# Side-chain replacements in a nanobody directed at a VapC ribonuclease

The target was a bacterial PIN domain ribonuclease of the VapC toxin family.

Target sequence: MAVIQKFKNMEVGQIAISSISVSELQHGVSKSKYREQNSKRLEEFLTPFQILPYDEQASQFYGGIRSQIENQGDIIGPLDLLIAAHALSRNLTLFTNNEKEFKRVPTLRIENWAN

Starting nanobody sequence: QVQLQESGGGLVQAGGSLKLSCTASGLTSSIIEMGWFRQIARKKREFVASIIPLFGFTNYLDSVKGRFIISRDDAKNTLYLQMNSLKPEDTAVYYCAAEEPTKVGGRYTATPYWGQGTQVTVSS

Modelled complex:
Amino acid sequence: MAVIQKFKNMEVGQIAISSISVSELQHGVSKSKYREQNSKRLEEFLTPFQILPYDEQASQFYGGIRSQIENQGDIIGPLDLLIAAHALSRNLTLFTNNEKEFKRVPTLRIENWAN
Amino acid sequence: QVQLQESGGGLVQAGGSLKLSCTASGLTSSIIEMGWFRQIARKKREFVASIIPLFGFTNYLDSVKGRFIISRDDAKNTLYLQMNSLKPEDTAVYYCAAEEPTKVGGRYTATPYWGQGTQVTVSS
């Protein structure tokens, strides 16, 4: 089951999605019985999103925040940590319904639909 | 005009079940996500469950996982929340929500829409 985390540039409101999240969606398509149909549906779903590649800058943020979380004695899911690092590296707000998980990441701006 | 209308709330004993419905109108075919939130008096709305309509992917608040089932009937434009093994702490106003991309100034943003809520009360 894929969990979709969205990024938002608060200056212009453009929605974005990490290539990490797209990788999870592609895995879901590959597991499905209707792979070709679901691949087309994924393309349509992604059309309004700016897809942001996970890059070296994101990796540097990942190292820093992982060290900080370990020093706090906390645990966060590995994929969620990559997504959090990606958002931080791009100075973007993370839109997630899993606030409990992501609030462990220092300085990460988090919103959900209610905000 | 996007409108979301909840129904199916009420009073039920602990251990019982309820099925909430949310009828949507005015939504386009490009819905990002639909879901249920709940609000216990004077607290912020709490995420309960969501579904991505195009794929049927679901997500749940940990405390309801295994007890609540979200589903959607595409033909009726209706979102459901089957609530089983209800506990007094599930007492809340339940809100239907939908998130849709909207184009503003040539860019897409995500716009949330909300229903008016339906009361669920679970007695011990």

Residues are numbered sequentially along each chain, without an antibody scheme. In the starting model, the nanobody's CDR2 lay against target helices bearing L25, R41 and F45, while CDR3 followed the target strand from G13 to I15. Framework and loop residues together surrounded target W113, and binder E33 and E99 both formed salt bridges with target K6.

All structures and binding effects were computed with a model; none was measured. Each round was compared with the best design so far, called the reference.

## Round 1: A to W at position 97, T to F at position 109

These CDR3 replacements left predicted affinity about unchanged and were not kept. Binder W97 touched target W113, as alanine had. F109 added contact with target V12 but gave up threonine's hydrogen bond to the backbone of target G13, so gains and losses may have cancelled.

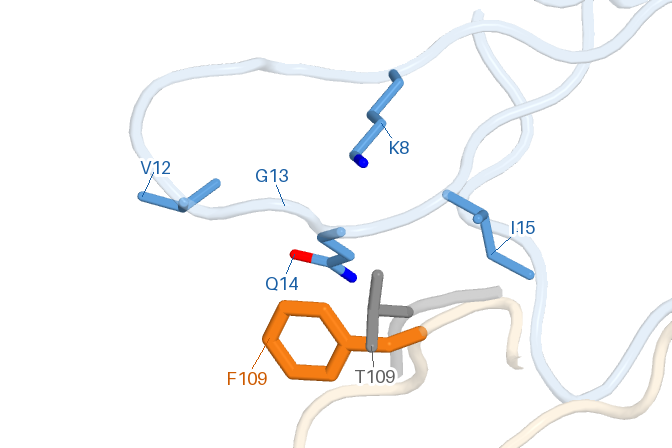
T to F at position 109 beside target K8 and V12 to I15, with the old side chain gray, the new one orange and target residues blue. The close-ups each come from a single predicted structure, whose polar contacts are dashed; some don't hold up in repeat predictions, and the text doesn't count them.

## Round 2: I to M at position 32, F to Y at position 55

The predicted effect was neutral, and the starting design remained the reference. In CDR1, M32 exchanged target F45 for I15. In CDR2, Y55 left target R41, L42 and F45 for L25, V29 and N38, hydrogen bonding to the N38 backbone. Contacts had moved without evident benefit.

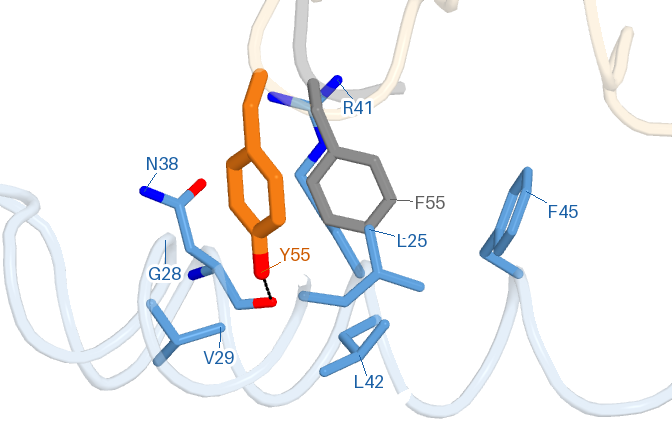
F to Y at position 55, with target L25, V29, N38, R41, L42 and F45.

## Round 3: F to A at position 55, E to L at position 99, Y to N at position 108

Predicted affinity was much higher, and this variant became the reference. Binder L99 gave up glutamate's salt bridge to target K6 and hydrogen bond to W113, but lay against both target F95 and W113. Such aromatic surroundings plausibly suited leucine better than a charge, which is costly to remove from water.

Binder A55 sat against target G28, away from phenylalanine's former partners. N108 preserved the backbone bonds to target Q14 and I15 and added a hydrogen bond to the P48 backbone. This round alone could not apportion the gain.

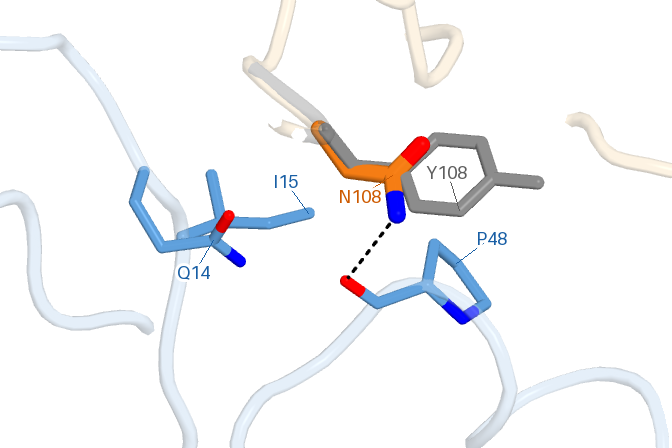
Y to N at position 108, with target Q14, I15 and P48.

## Round 4: F to Y at position 57, P to I at position 112

The pair came out far behind in the prediction and was discarded. Binder F57 had rested on target I4 and L25, and binder P112 on target W113. The variant could not be placed reliably, so its contacts offered no explanation.

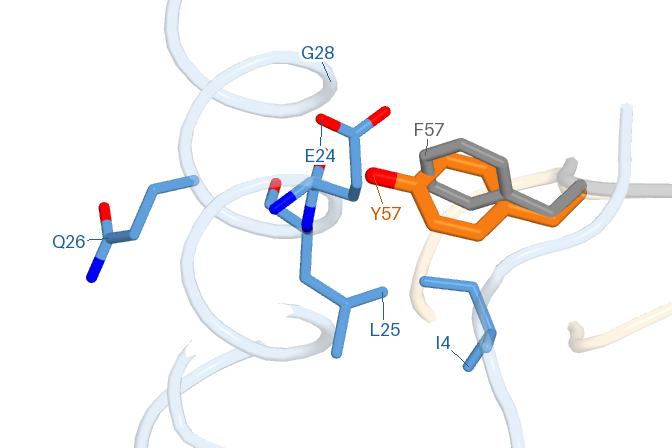
F to Y at position 57, overlaid on the reference pose near target I4, E24, L25 and G28.

## Round 5: G to T at position 106, A to L at position 110

This variant outperformed the reference in silico, and both replacements were carried forward. Position 106 made no stable target contact before or after. Binder A110 had reached only target F95, whereas leucine also met K6 and I15, suggesting that it filled a largely nonpolar space between them.

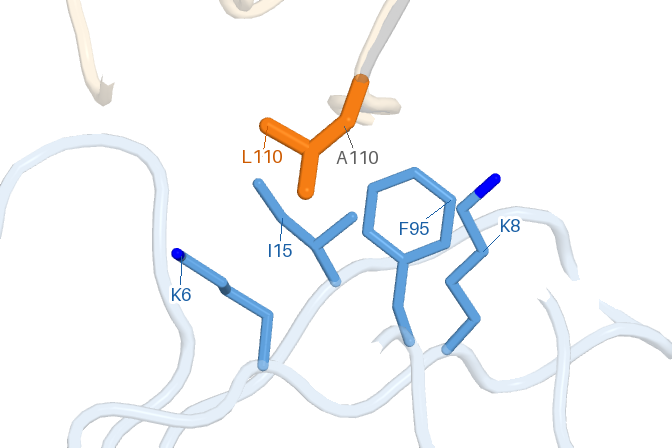
A to L at position 110, with target K6, K8, I15 and F95.

## Round 6: L to A at position 110

Predicted affinity was lower, so L110 stayed. Alanine held on to target F95 but lost K6 and I15. Because binder T106 was retained, this reversal isolated a contribution from the leucine.

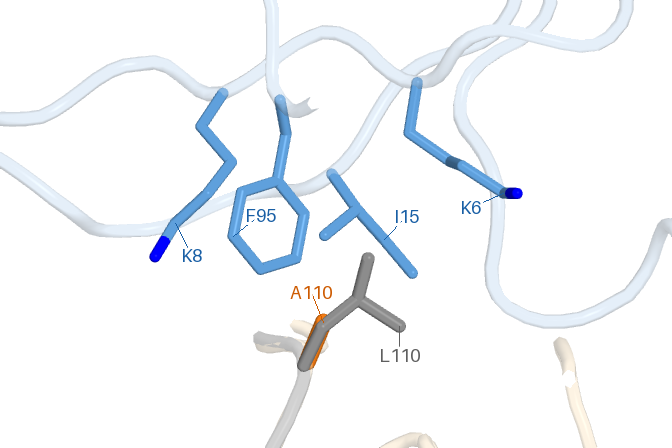
L to A at position 110, with target K6, K8, I15 and F95.

## Round 7: L to G at position 99

The predicted effect was strongly negative, and leucine was retained. Glycine lost target F95 and only grazed W113, while binder I32 lost target F45 and F49. Removing the side chain probably left a cavity and may also have loosened CDR3.

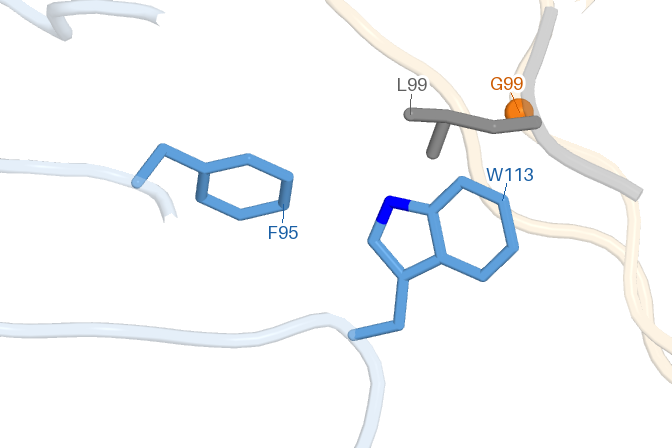
L to G at position 99, with target F95 and W113.

## Round 8: I to F at position 32, E to L at position 33, L to A at position 99

This was a much poorer predicted binder and was set aside. No dependable binding geometry emerged. In the reference, binder I32 had contacted target F45 and F49, E33 had paired with target K6, and L99 had covered target F95 and W113. Disturbing any of these could have contributed.

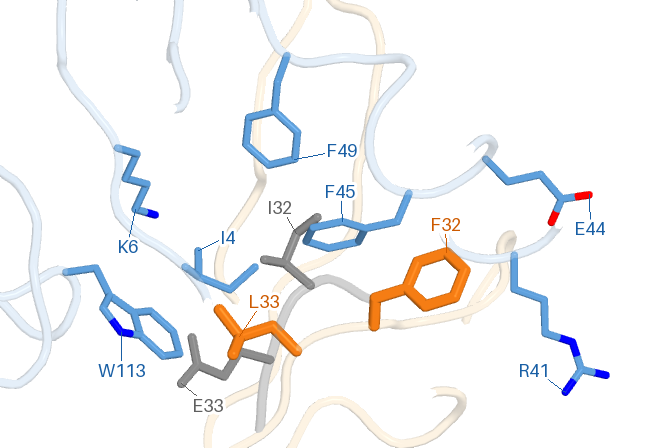
E to L at position 33 and I to F at position 32, with target K6, F45, F49 and W113.

## Round 9: F to I at position 57, R to S at position 107

The variant underperformed in silico and was dropped. Binder I57 kept target A2 and I4 but no longer reached E24, L25 or G28 on the helix. S107 preserved a hydrogen bond to the target V12 backbone but lost contact with G13. Either smaller side chain could have accounted for the decline.

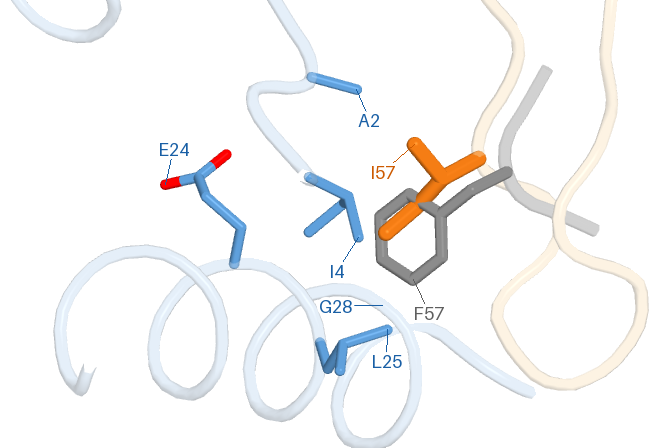
F to I at position 57, with target A2, I4, E24, L25 and G28.

## Round 10: L to E at position 99, N to Y at position 108, L to A at position 110

Restoring these starting residues gave much lower predicted affinity, and the reference stood. Binder E99 regained its polar bonds to target K6 and W113 but lost F95. Y108 lacked the hydrogen bond to target P48, and A110 scarcely reached target I15. The recovered salt bridge evidently did not offset the combined losses.

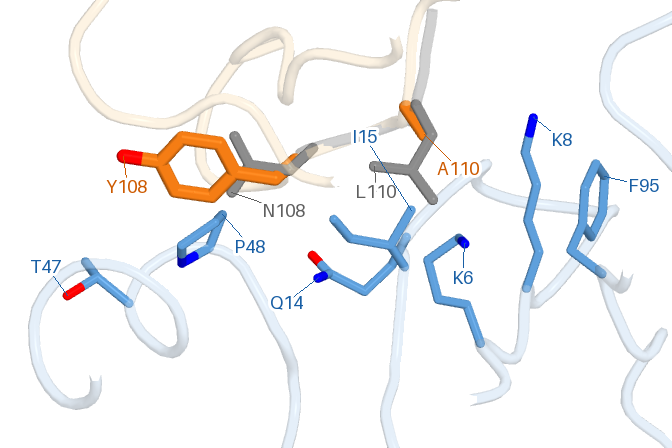
N to Y at position 108 and L to A at position 110, with target K6, Q14, I15, P48 and F95.

## Round 11: I to W at position 52, A to N at position 55, N to Y at position 108

This combination came out behind in the prediction and was not adopted. Binder W52 added target K6 to its contacts with I4 and F45. However, N55 lost target G28, and Y108 again lacked the bond to target P48. Binder F57 also lost target L25 and G28, perhaps displaced by its bulkier neighbours.

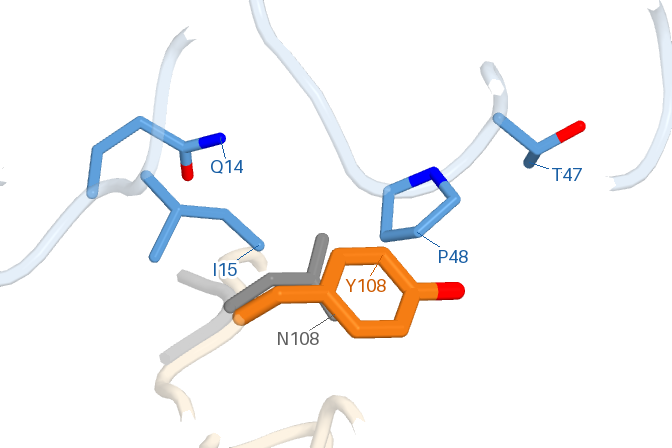
N to Y at position 108, with target Q14, I15, T47 and P48.

## Round 12: N to M at position 108

The predicted effect was positive, making this the new reference. Methionine kept contact with target I15, relinquished the bonds to Q14 and P48, and formed a main-chain hydrogen bond with target G13. Binder R107 gained a bond to the target M10 backbone. The flexible, nonpolar side chain may have let CDR3 settle differently along the strand.

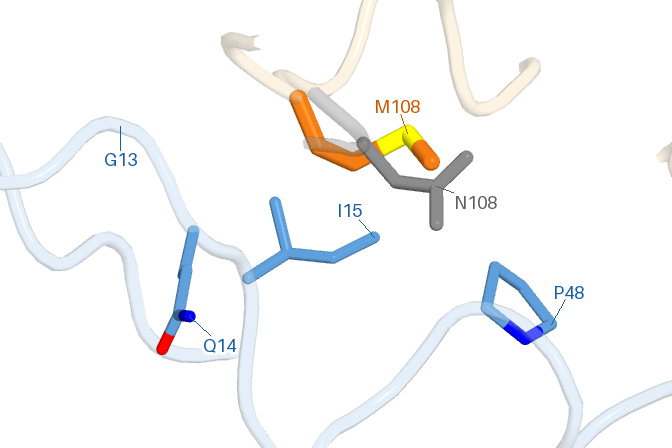
N to M at position 108, with target G13, Q14, I15 and P48.

## Round 13: G to L at position 35

Predicted affinity was far lower, so glycine stayed. Leucine pressed against target W113, which glycine had only brushed, but binder E33 lost that ring, and binder I52 and F57 lost target I4 and A2, respectively. The added bulk probably crowded the interface.

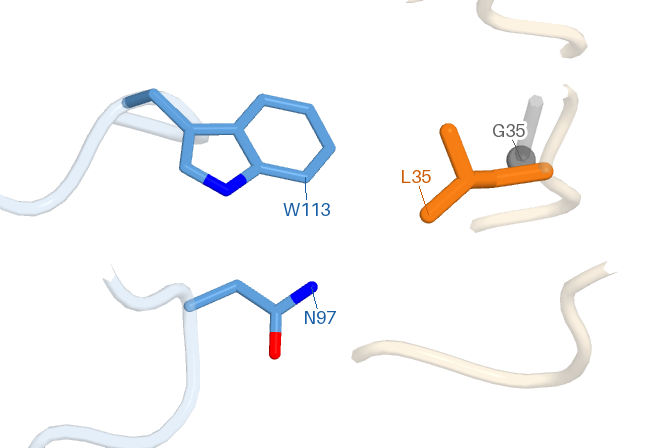
G to L at position 35, with target N97 and W113.

## Round 14: A to L at position 97, T to D at position 106

The pair underperformed by a wide margin in silico and was rejected. Binder L97 still met target W113, but binder E33 and F37 no longer did. D106 had no lasting contact, whereas threonine had skimmed target G13. Size at position 97 was an incomplete explanation, since tryptophan had been tolerated in round 1. Leucine's shape, the changed background or the new charge might have mattered.

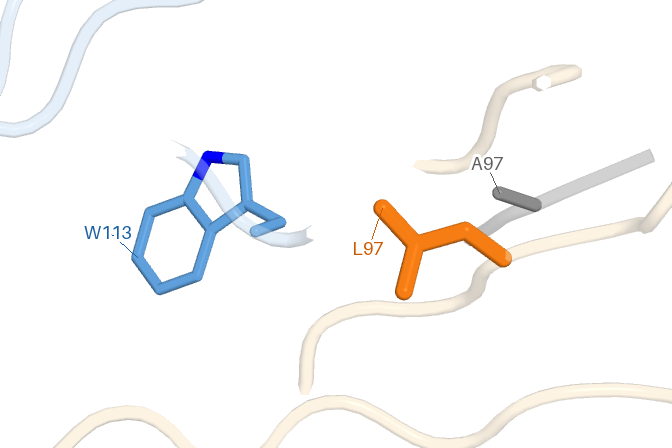
A to L at position 97, with target W113.

## Round 15: A to Q at position 55, N to W at position 59, P to Y at position 112

The result was a far poorer predicted binder and was not kept. Binder A55 had touched target G28, N59 had lain just within reach of target A2, and P112 had met target W113. All three replacements added bulk, but without a trustworthy model of the complex the cause remained unresolved.

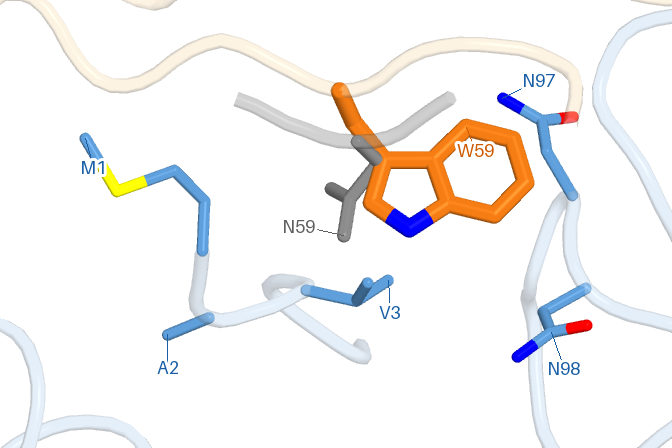
N to W at position 59, with target M1, A2, V3, N97 and N98.

## Round 16: T to V at position 109

Predicted affinity was lower, and threonine was retained. Both residues touched the target only lightly, near I15, so local contacts did not explain the result. Elsewhere, binder D74 lost its salt bridge to target R41 and R107 its bond to target M10, suggesting an indirect effect of removing the hydroxyl.

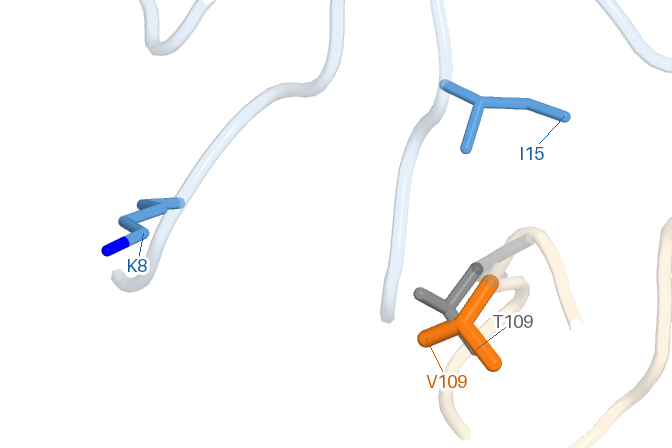
T to V at position 109, with target K8 and I15.

## The resulting design

The best design came from round 12 and was far ahead of the start in the prediction. It carried A55, L99, T106, M108 and L110.

Final sequence: QVQLQESGGGLVQAGGSLKLSCTASGLTSSIIEMGWFRQIARKKREFVASIIPLAGFTNYLDSVKGRFIISRDDAKNTLYLQMNSLKPEDTAVYYCAALEPTKVGTRMTLTPYWGQGTQVTVSS

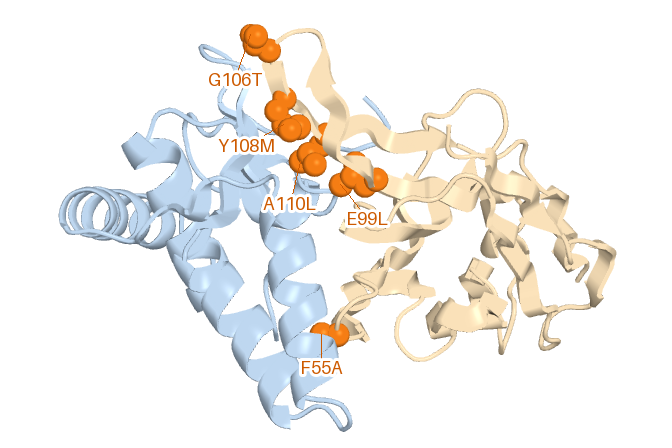
The final complex, with the target pale blue, the binder pale orange and side chains that differ from the start as orange spheres.

The predictions favored nonpolar CDR3 side chains against target I15, F95 and W113. Single replacements supported this most directly: leucine over glycine at binder position 99, leucine over alanine at 110, and methionine over asparagine at 108, where backbone pairing with the target strand persisted. At position 109, threonine was preferred to valine.

With less certainty, because they changed only in combination, the predictions favored a small binder residue at 55 facing target G28, F57 spanning target I4 and L25, E33 paired with target K6, and P112 beside target W113. They argued against shrinking position 99 or returning it to glutamate, and against adding bulk at position 35, where a new contact with target W113 came at the expense of existing ones.